# Fitting a nanobody to a helix-turn-helix protein

The surface this nanobody covers is a patch of helices and short loops on a helix-turn-helix domain-containing protein from Azospirillaceae. Small nonpolar side chains and an accessible stretch of backbone lie alongside a few charged and polar groups.

The target sequence: MGWHPADIRAAVEKRGSTLKAVAVAAEVHEDACRFALRHRHVGGERALSEFLNIALWELWPDRWSRHGARLDHRTKELRERRNPMGNAAELSCQKNKAA

The starting nanobody: QVQLVESVGGLVQPGDSLRLSCAASGPTFDYYVMAWFRQVPGKEREFVSHIVVNGDTKYADSVEGRFTISRDSAKRTVYLQMNTLAPEDTAAYYCAALRGVRGPRASPSFAASWGQGTLVTVSS

Structure prediction before any mutation:
């Protein structure tokens, strides 16, 4: 399971910042991180992941594969339907690349 | 994008004090974690101090009690007050604007921008 929005807020607060400050420092809309807590928003998600130093797929496993690929609801459903055996369609970018 | 300009450093004697400043351009100053790092030739940049958005501070063990980081939002400037300087404090000092922190201290890998560096020499 991914992180609960309250836990993400607490982690930002414990690091002495705010959701607005994280978003602005990442050069995205000032509301992007707050919006990302409950809705899909790549810019807010990346900003929070970088600030917290927590992988995107750890924060939002329903939005990001463990290999760092963006999941959408329809694409995830199509993959699961077409490959019920749990195909290891692992992305070639399994290895960590500098952002 | 934030640009950082550091004050001139100096040559001082052991026991002296020196204050470094780092002026930031741009309207987003208050949203960054601000940090000081230092580097001795042939070594990696090492953490000295940081100040996070809410004003909380952290220091390397080697400078705690002697150095103080502070920030002035009106002047868009971060300071490092260095007291009781010793020869081992001789280094190039760099300010940085960081997008985040990792664990108990800032890491150079989180820097969005760096100052040009300023040399502080404490004579032996």
């Amino acid at each position: 399971m991914g992180w609960h929005p309250a836990d993400i807020r607490a982690a930002v607060e414990k690091r002495g910042s705010t959701l607005k400050a994280v978003a602005v420092a990442a050069e995205v809309h000032e509301d992007a991180c707050r919006f990302a807590l409950r809705h899909r928003h790549v810019g807010g998600e990346r900003a929070l992941s970088e600030f917290l130093n927590i992988a995107l797929w750890e924060l939002w496993p329903d939005r990001w594969s463990r290999h760092g690929a963006r999941l959408d609801h329809r694409t995830k459903e199509l993959r699961e339907r077409r490959n019920p055996m749990g195909n290891a369609a692992e992305l070639s970018c399994q290895k960590n690349k500098a952002a | 994008q934030v640009q950082l300009v550091e004050s001139v450093g100096g040559l001082v004697q052991p026991g002296d004090s020196l204050r470094l400043s780092c002026a930031a351009s741009g309207p987003t100053f208050d949203y960054y974690v601000m940090a000081w790092f230092r580097q001795v030739p042939g070594k990696e940049r090492e953490f000295v101090s940081h100040i996070v958005v809410n004003g909380d501070t952290k220091y390397a063990d080697s400078v705690e009690g002697r150095f103080t980081i502070s920030r002035d939002s009106a002047k868009r400037t971060v300071y490092l007050q260095m007291n009781t300087l010793a020869p081992e404090d001789t280094a190039a000092y760099y300010c940085a604007a960081l997008r985040g922190v990792r664990g108990p201290r800032a890491s150079p890998s989180f820097a969005a921008s760096w100052g040009q560096g300023t040399l502080v020499t404490v004579s032996s």

Residues are numbered sequentially along each chain, without an antibody numbering scheme. All structures and effects on binding described here are computed, not measured.

At the start, the nanobody's CDR1 loop lies against the target's K20, A21, V24 and A25. CDR2 pairs with the backbone of target G16, while CDR3 reaches target R15, E50 and N53. Each candidate makes one or more replacements in the best design so far, is compared with it, and takes its place only by ranking higher.

## CDR2 and CDR3 at the target's loops

What does V52H do in CDR2? Predicted affinity falls sharply. The valine rests against the target's G16, but with histidine the model finds no reliable binding arrangement. A rigid, polar ring may fit poorly so close to the target backbone.

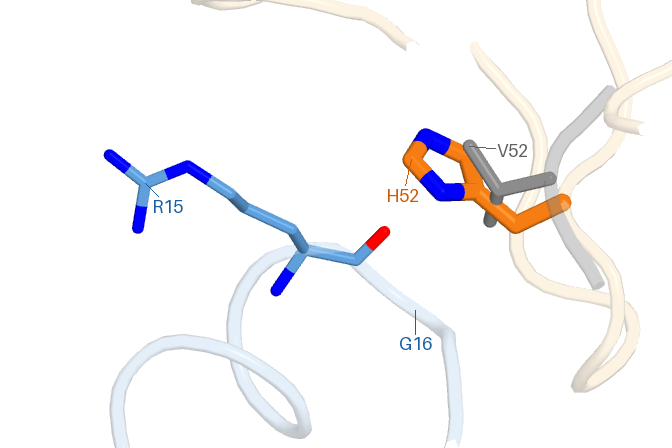
V52H near target R15 and G16, with the old side chain in gray, the new one in orange and target residues in blue. The close-ups each come from a single predicted structure, whose polar contacts are dashed; only those that persist from model to model count as bonds in the text.

How does R99N fare in CDR3? It comes out far behind in the prediction. Arginine lies against the target's E50, and the asparagine version has no dependable placement. The shorter, neutral side chain probably lacks the reach and charge that suit an acidic neighbor.

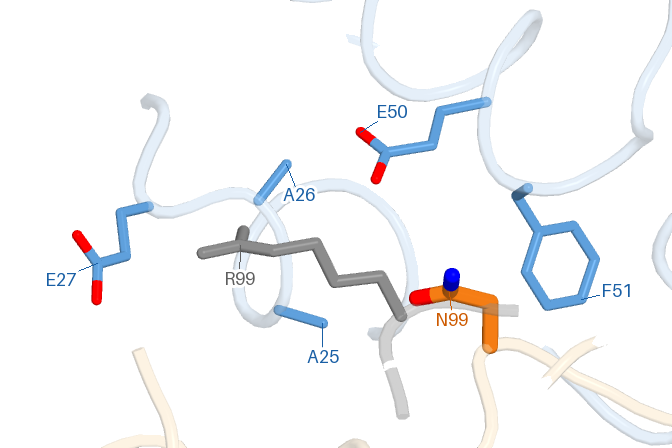
R99N with target A25, E27, E50 and F51.

And R102S, a little further along? This candidate ranks higher and becomes the best design so far. Arginine simply leans on the target's N53, whereas serine keeps that contact and adds a hydrogen bond. A small hydroxyl seems well placed to meet the asparagine here.

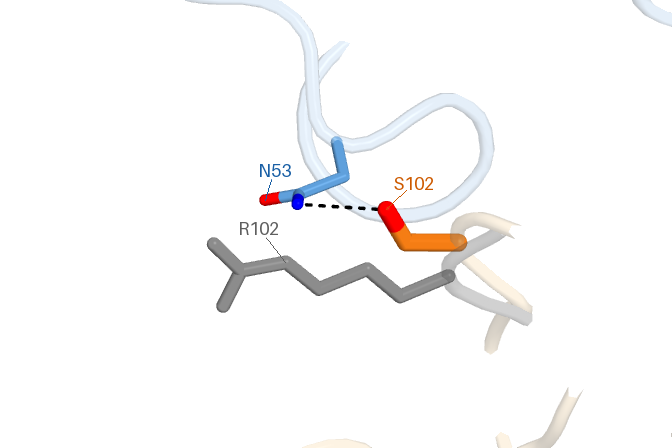
R102S beside target N53.

## CDR1 and the neighboring loops

What happens when Y32V, V53E and V101D arrive together? Predicted affinity drops steeply, and the docking becomes uncertain. In the best design so far, Y32 hydrogen-bonds to the backbone of target A25, V53 sits on target S17 and A21, and V101 touches target R15. Removing a ring and charging two nonpolar contacts could each be costly.

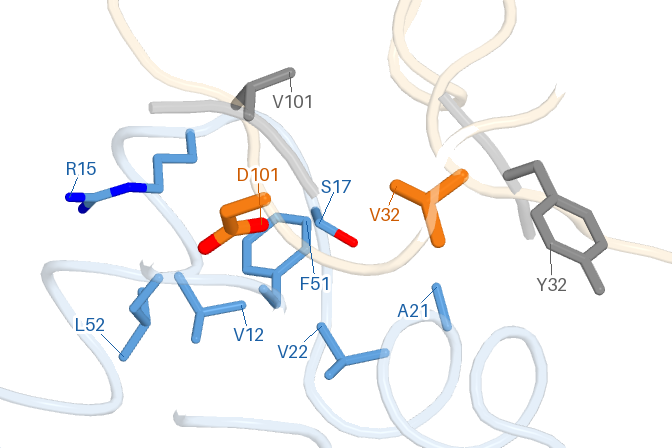
V101D and Y32V laid onto the earlier design's pose, with target R15, S17, A21 and F51.

What about Y32F, S102G and F110W? Predicted affinity is essentially unchanged, so serine stays at 102 and nothing is carried forward. Phenylalanine still covers target A25 without the hydrogen bond, glycine gives up the bond to target N53, and tryptophan touches N53 as F110 did. V101 gains a backbone hydrogen bond to target R15, so gains and losses may cancel.

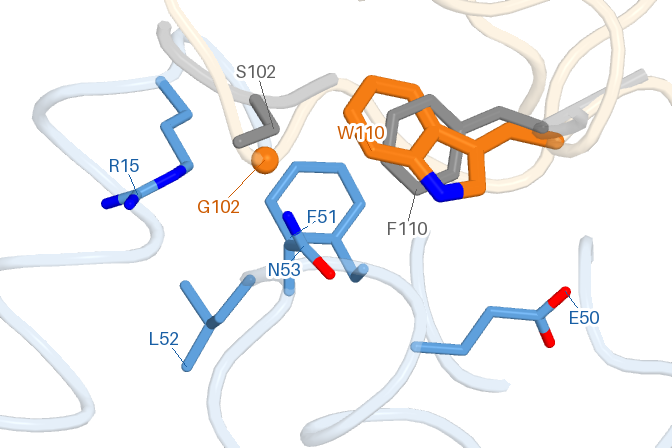
S102G and F110W with target R15, E50, F51 and N53.

How does T28Y change things? It is computed to be unfavorable. Threonine and tyrosine both rest on the target's V24, so the larger ring finds no new partner. The contacts do not explain the decline.

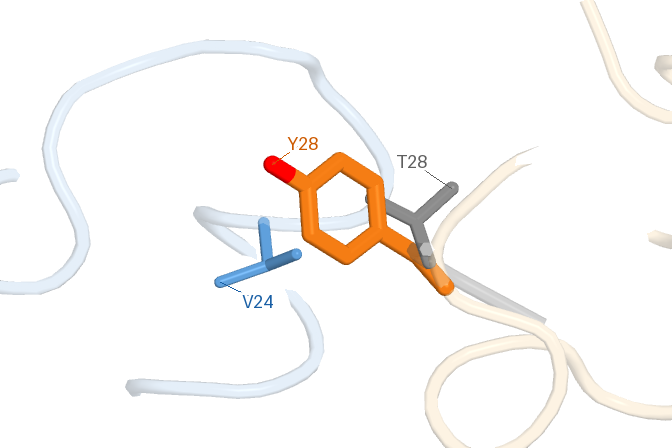
T28Y next to target V24.

## Position 100 and the rest of the interface

What is the effect of G100Y? Predicted affinity decreases. Glycine only grazes the target's F51, while tyrosine lies against both E50 and F51, but the nanobody's V101 loses its contact with target R15. Fitting the ring into this version of the loop may displace its neighbor.

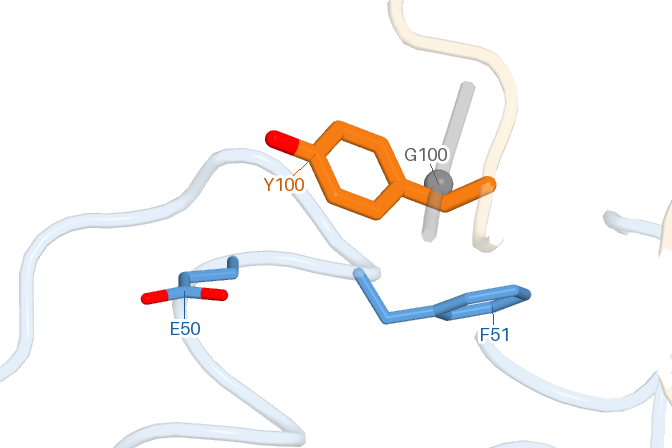
G100Y with target E50 and F51.

Where do T28R, Y31R and V52Y lead? The candidate ranks lower, and the nanobody settles in a different position. R28 has no stable partner. R31 leaves the target's K20, A21 and V24 for W57 and a salt bridge with E58, while Y52 moves from target G16 to G68 and A69. These new contacts belong to another binding mode and add nothing to the original one.

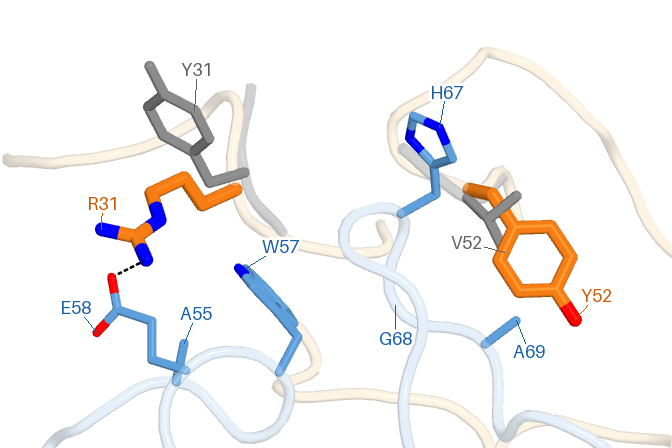
Y31R and V52Y, with the old binder laid onto the new pose near target W57, E58, G68 and A69.

How do G100N, S102L and F110W work as a set? They come out behind in the prediction. N100 hydrogen-bonds to the backbone of target F51, but leucine cannot keep serine's bond to target N53. W110 also drifts off N53, and V101 lets go of target R15. Together the losses seem to outweigh the new bond.

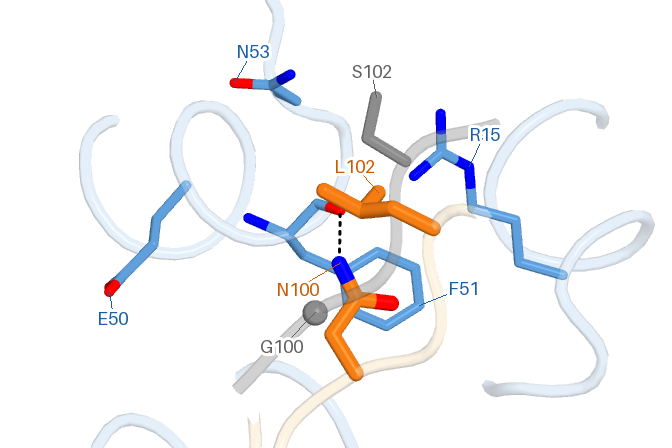
S102L and G100N with target R15, E50, F51 and N53.

What does G100V do alone? Predicted affinity falls a long way. Glycine's light touch on target F51 gives way to a complex the model cannot place with confidence. Valine branches right next to the backbone, which may restrict the shape this loop needs.

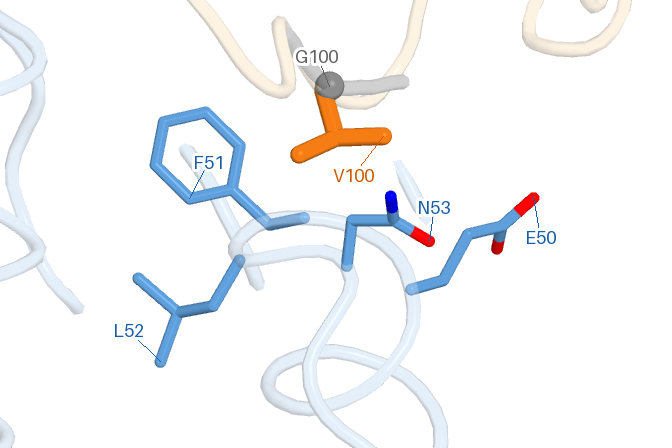
G100V laid onto the earlier design's pose, with target E50, F51 and N53.

And V53L paired with G100D? The pair is computed to be strongly unfavorable, with no convincing arrangement. V53 normally fits against target S17 and A21 while its backbone bonds to G16, and leucine may be too long for that spot. Aspartate could also be repelled by the target's E50. Either replacement might be responsible.

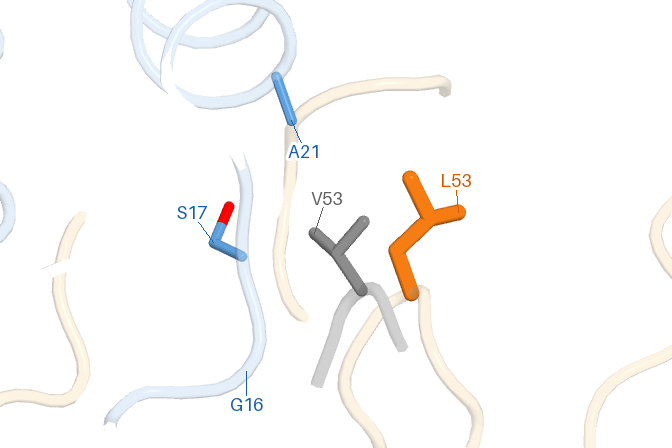
V53L laid onto the earlier design's pose, with target G16, S17 and A21.

What comes of two alanines, G100A and V101A? Predicted affinity rises, and both are carried forward. A100 makes a real contact with target F51, although A101 no longer holds target R15 and S102 loses its hydrogen bond to target N53. A methyl group against the aromatic ring is a plausible gain, but the two replacements cannot be separated. Evidently a design can improve without the R15 contact.

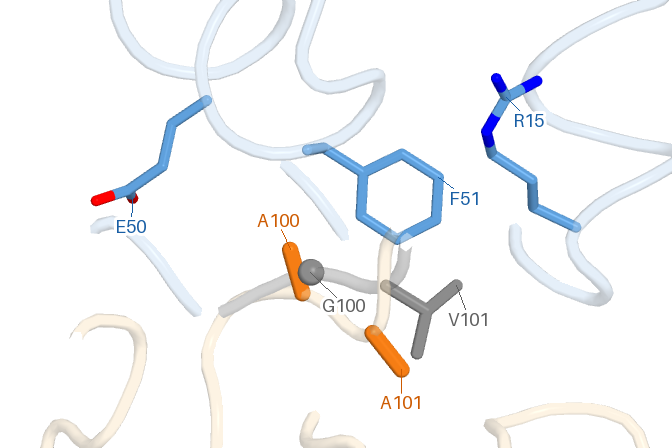
G100A and V101A with target R15, E50 and F51.

How does the design respond to Y31K, Y32I and R99K? It ranks far lower, and its position on the target is unresolved. The tyrosines had covered the target helix from K20 to A25, and R99 by now touches A25 and forms a salt bridge with target E50. Lysine preserves the charge at 99, but the set removes both rings and puts a positive charge near target K20.

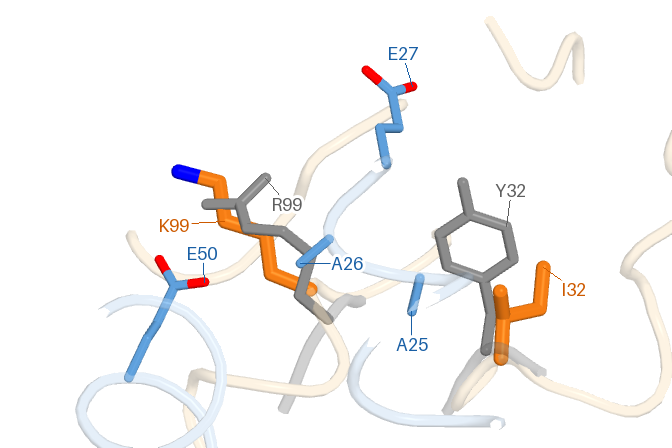
R99K and Y32I laid onto the earlier design's pose, with target A25, E27 and E50.

What about V52L, A100Y and S102R together? Predicted affinity increases, making this the best design so far. Y100 spans target E50 and F51 and hydrogen-bonds to E50, while R102 bonds to both N53 and the E50 backbone. L52 only brushes target R15 and G16. Elsewhere in the nanobody, Y31 gains a hydrogen bond to target K20, and R99 and F110 lose contact with E50, salt bridge included.

Tyrosine at 100 ranked lower earlier, and arginine at 102 ranked below serine. Their value appears to depend on their neighbors, perhaps including the smaller A101, though no single replacement can take the credit.

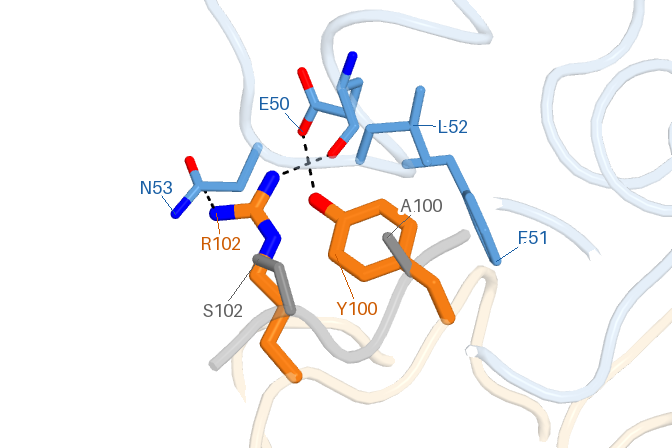
S102R and A100Y with target E50, F51 and N53.

## CDR2 at the G16 turn, and the other loops

What follows from L52I and R102Q? Predicted affinity decreases markedly. Isoleucine presses on target G16, and the nanobody's V53 loses its backbone hydrogen bond there. Glutamine trades arginine's bonds to target E50 and N53 for one to the F51 backbone. Both regions lose polar links, which may explain the size of the drop.

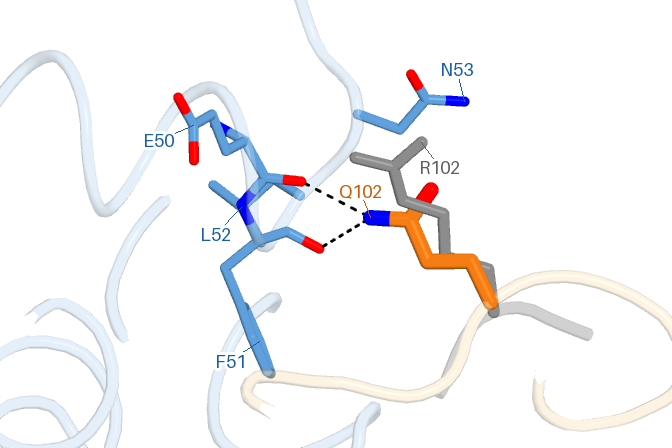
R102Q with target E50, F51 and N53.

How does N54V compare? It comes out behind in the prediction. Valine keeps the backbone hydrogen bond and contact with target G16, and even adds a contact with S17, so the contacts offer no clear reason. Asparagine may simply suit the shape of this turn better.

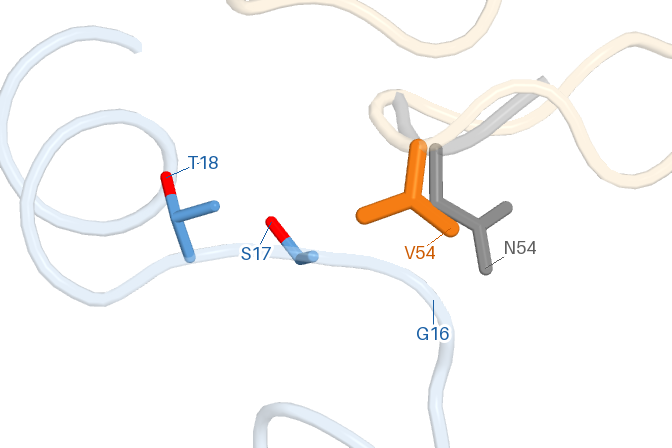
N54V with target G16, S17 and T18.

What do Y31P, Y32M and R99N do in combination? They are computed to be highly unfavorable, and no trustworthy complex emerges. Proline cannot reproduce Y31's hydrogen bond to target K20, and both residues touching target A25, Y32 and R99, are replaced. R99N already ranked far lower alone in the starting design, so the CDR1 replacements need not be the cause.

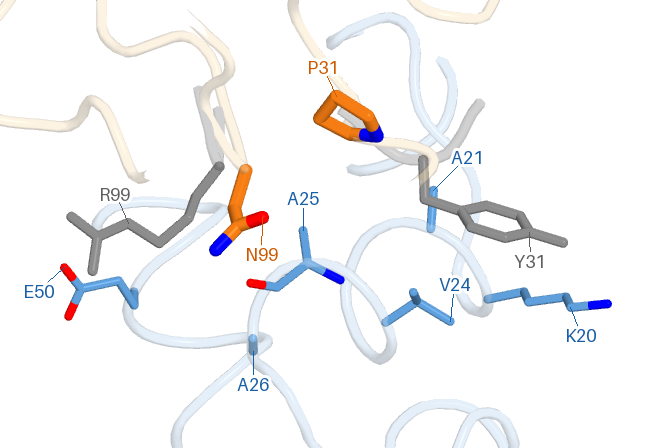
Y31P and R99N laid onto the earlier design's pose, with target K20, A21, V24, A25 and E50.

What does L52T bring? Predicted affinity falls sharply. Threonine sits closer to target G16 than leucine and hydrogen-bonds to its backbone, while the nanobody's N54 gains a contact with target S17. These contacts do not account for the result, a reminder that an extra hydrogen bond need not mean a better design.

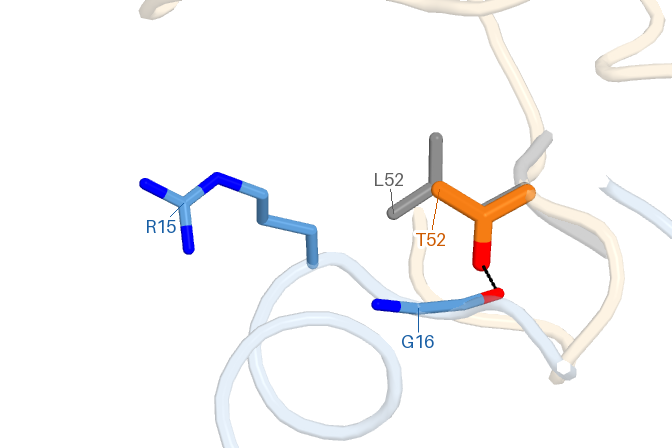
L52T with target R15 and G16.

And R99V with Y100S? This candidate ranks much lower, with no well-defined binding position. R99 had touched target A25, and Y100 had covered target E50 and F51. Two short side chains probably cannot bridge that surface, and serine's hydroxyl lacks the reach of tyrosine's.

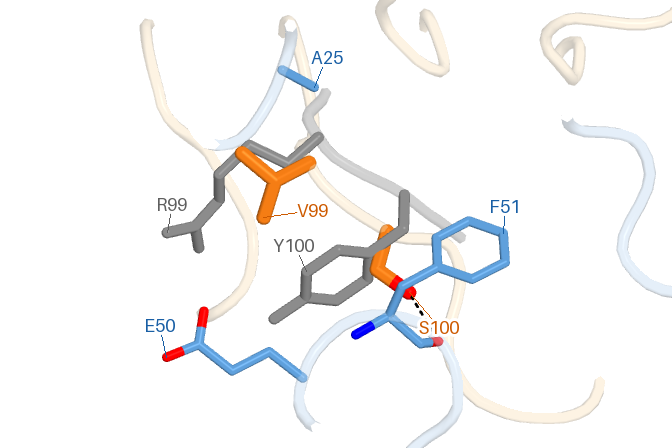
Y100S and R99V with target A25, E50 and F51.

## The whole interface

The best design overall is the candidate made with V52L, A100Y and S102R. Because position 102 returns to arginine, its net replacements are V52L, G100Y and V101A. It ranks far above the start, and its interface is predicted with confidence.

The final sequence: QVQLVESVGGLVQPGDSLRLSCAASGPTFDYYVMAWFRQVPGKEREFVSHILVNGDTKYADSVEGRFTISRDSAKRTVYLQMNTLAPEDTAAYYCAALRYARGPRASPSFAASWGQGTLVTVSS

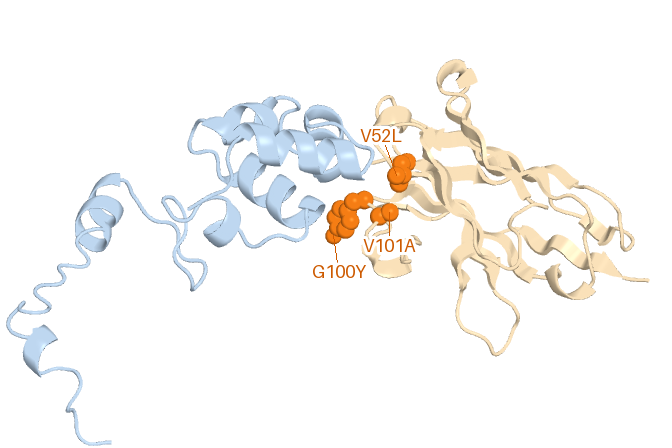
The final complex, with the target in pale blue, the nanobody in pale orange and side chains that differ from the start as orange spheres.

On the target helix from K20 to A25, the predictions favor keeping the nanobody's T28 and the aromatic rings at 31 and 32. Every candidate that removes a ring ranks lower, although each also carries other replacements.

At the target's G16, they favor backbone pairing through V53 and N54, with the compact valine against S17 and A21. Position 52 does best with a nonpolar side chain, valine or leucine. Histidine and threonine are predicted to be costly there, and isoleucine and tyrosine appear only in lower-ranking combinations.

Around the target's E50, F51 and N53, the predictions favor R99, Y100, A101 and R102 as a group: long polar side chains flanking a ring and a small spacer. They argue against shortening R99, placing valine at 100, or adding acidic residues at this interface, though the acids were only tried in combination. Above all, they favor judging each CDR3 side chain together with its neighbors.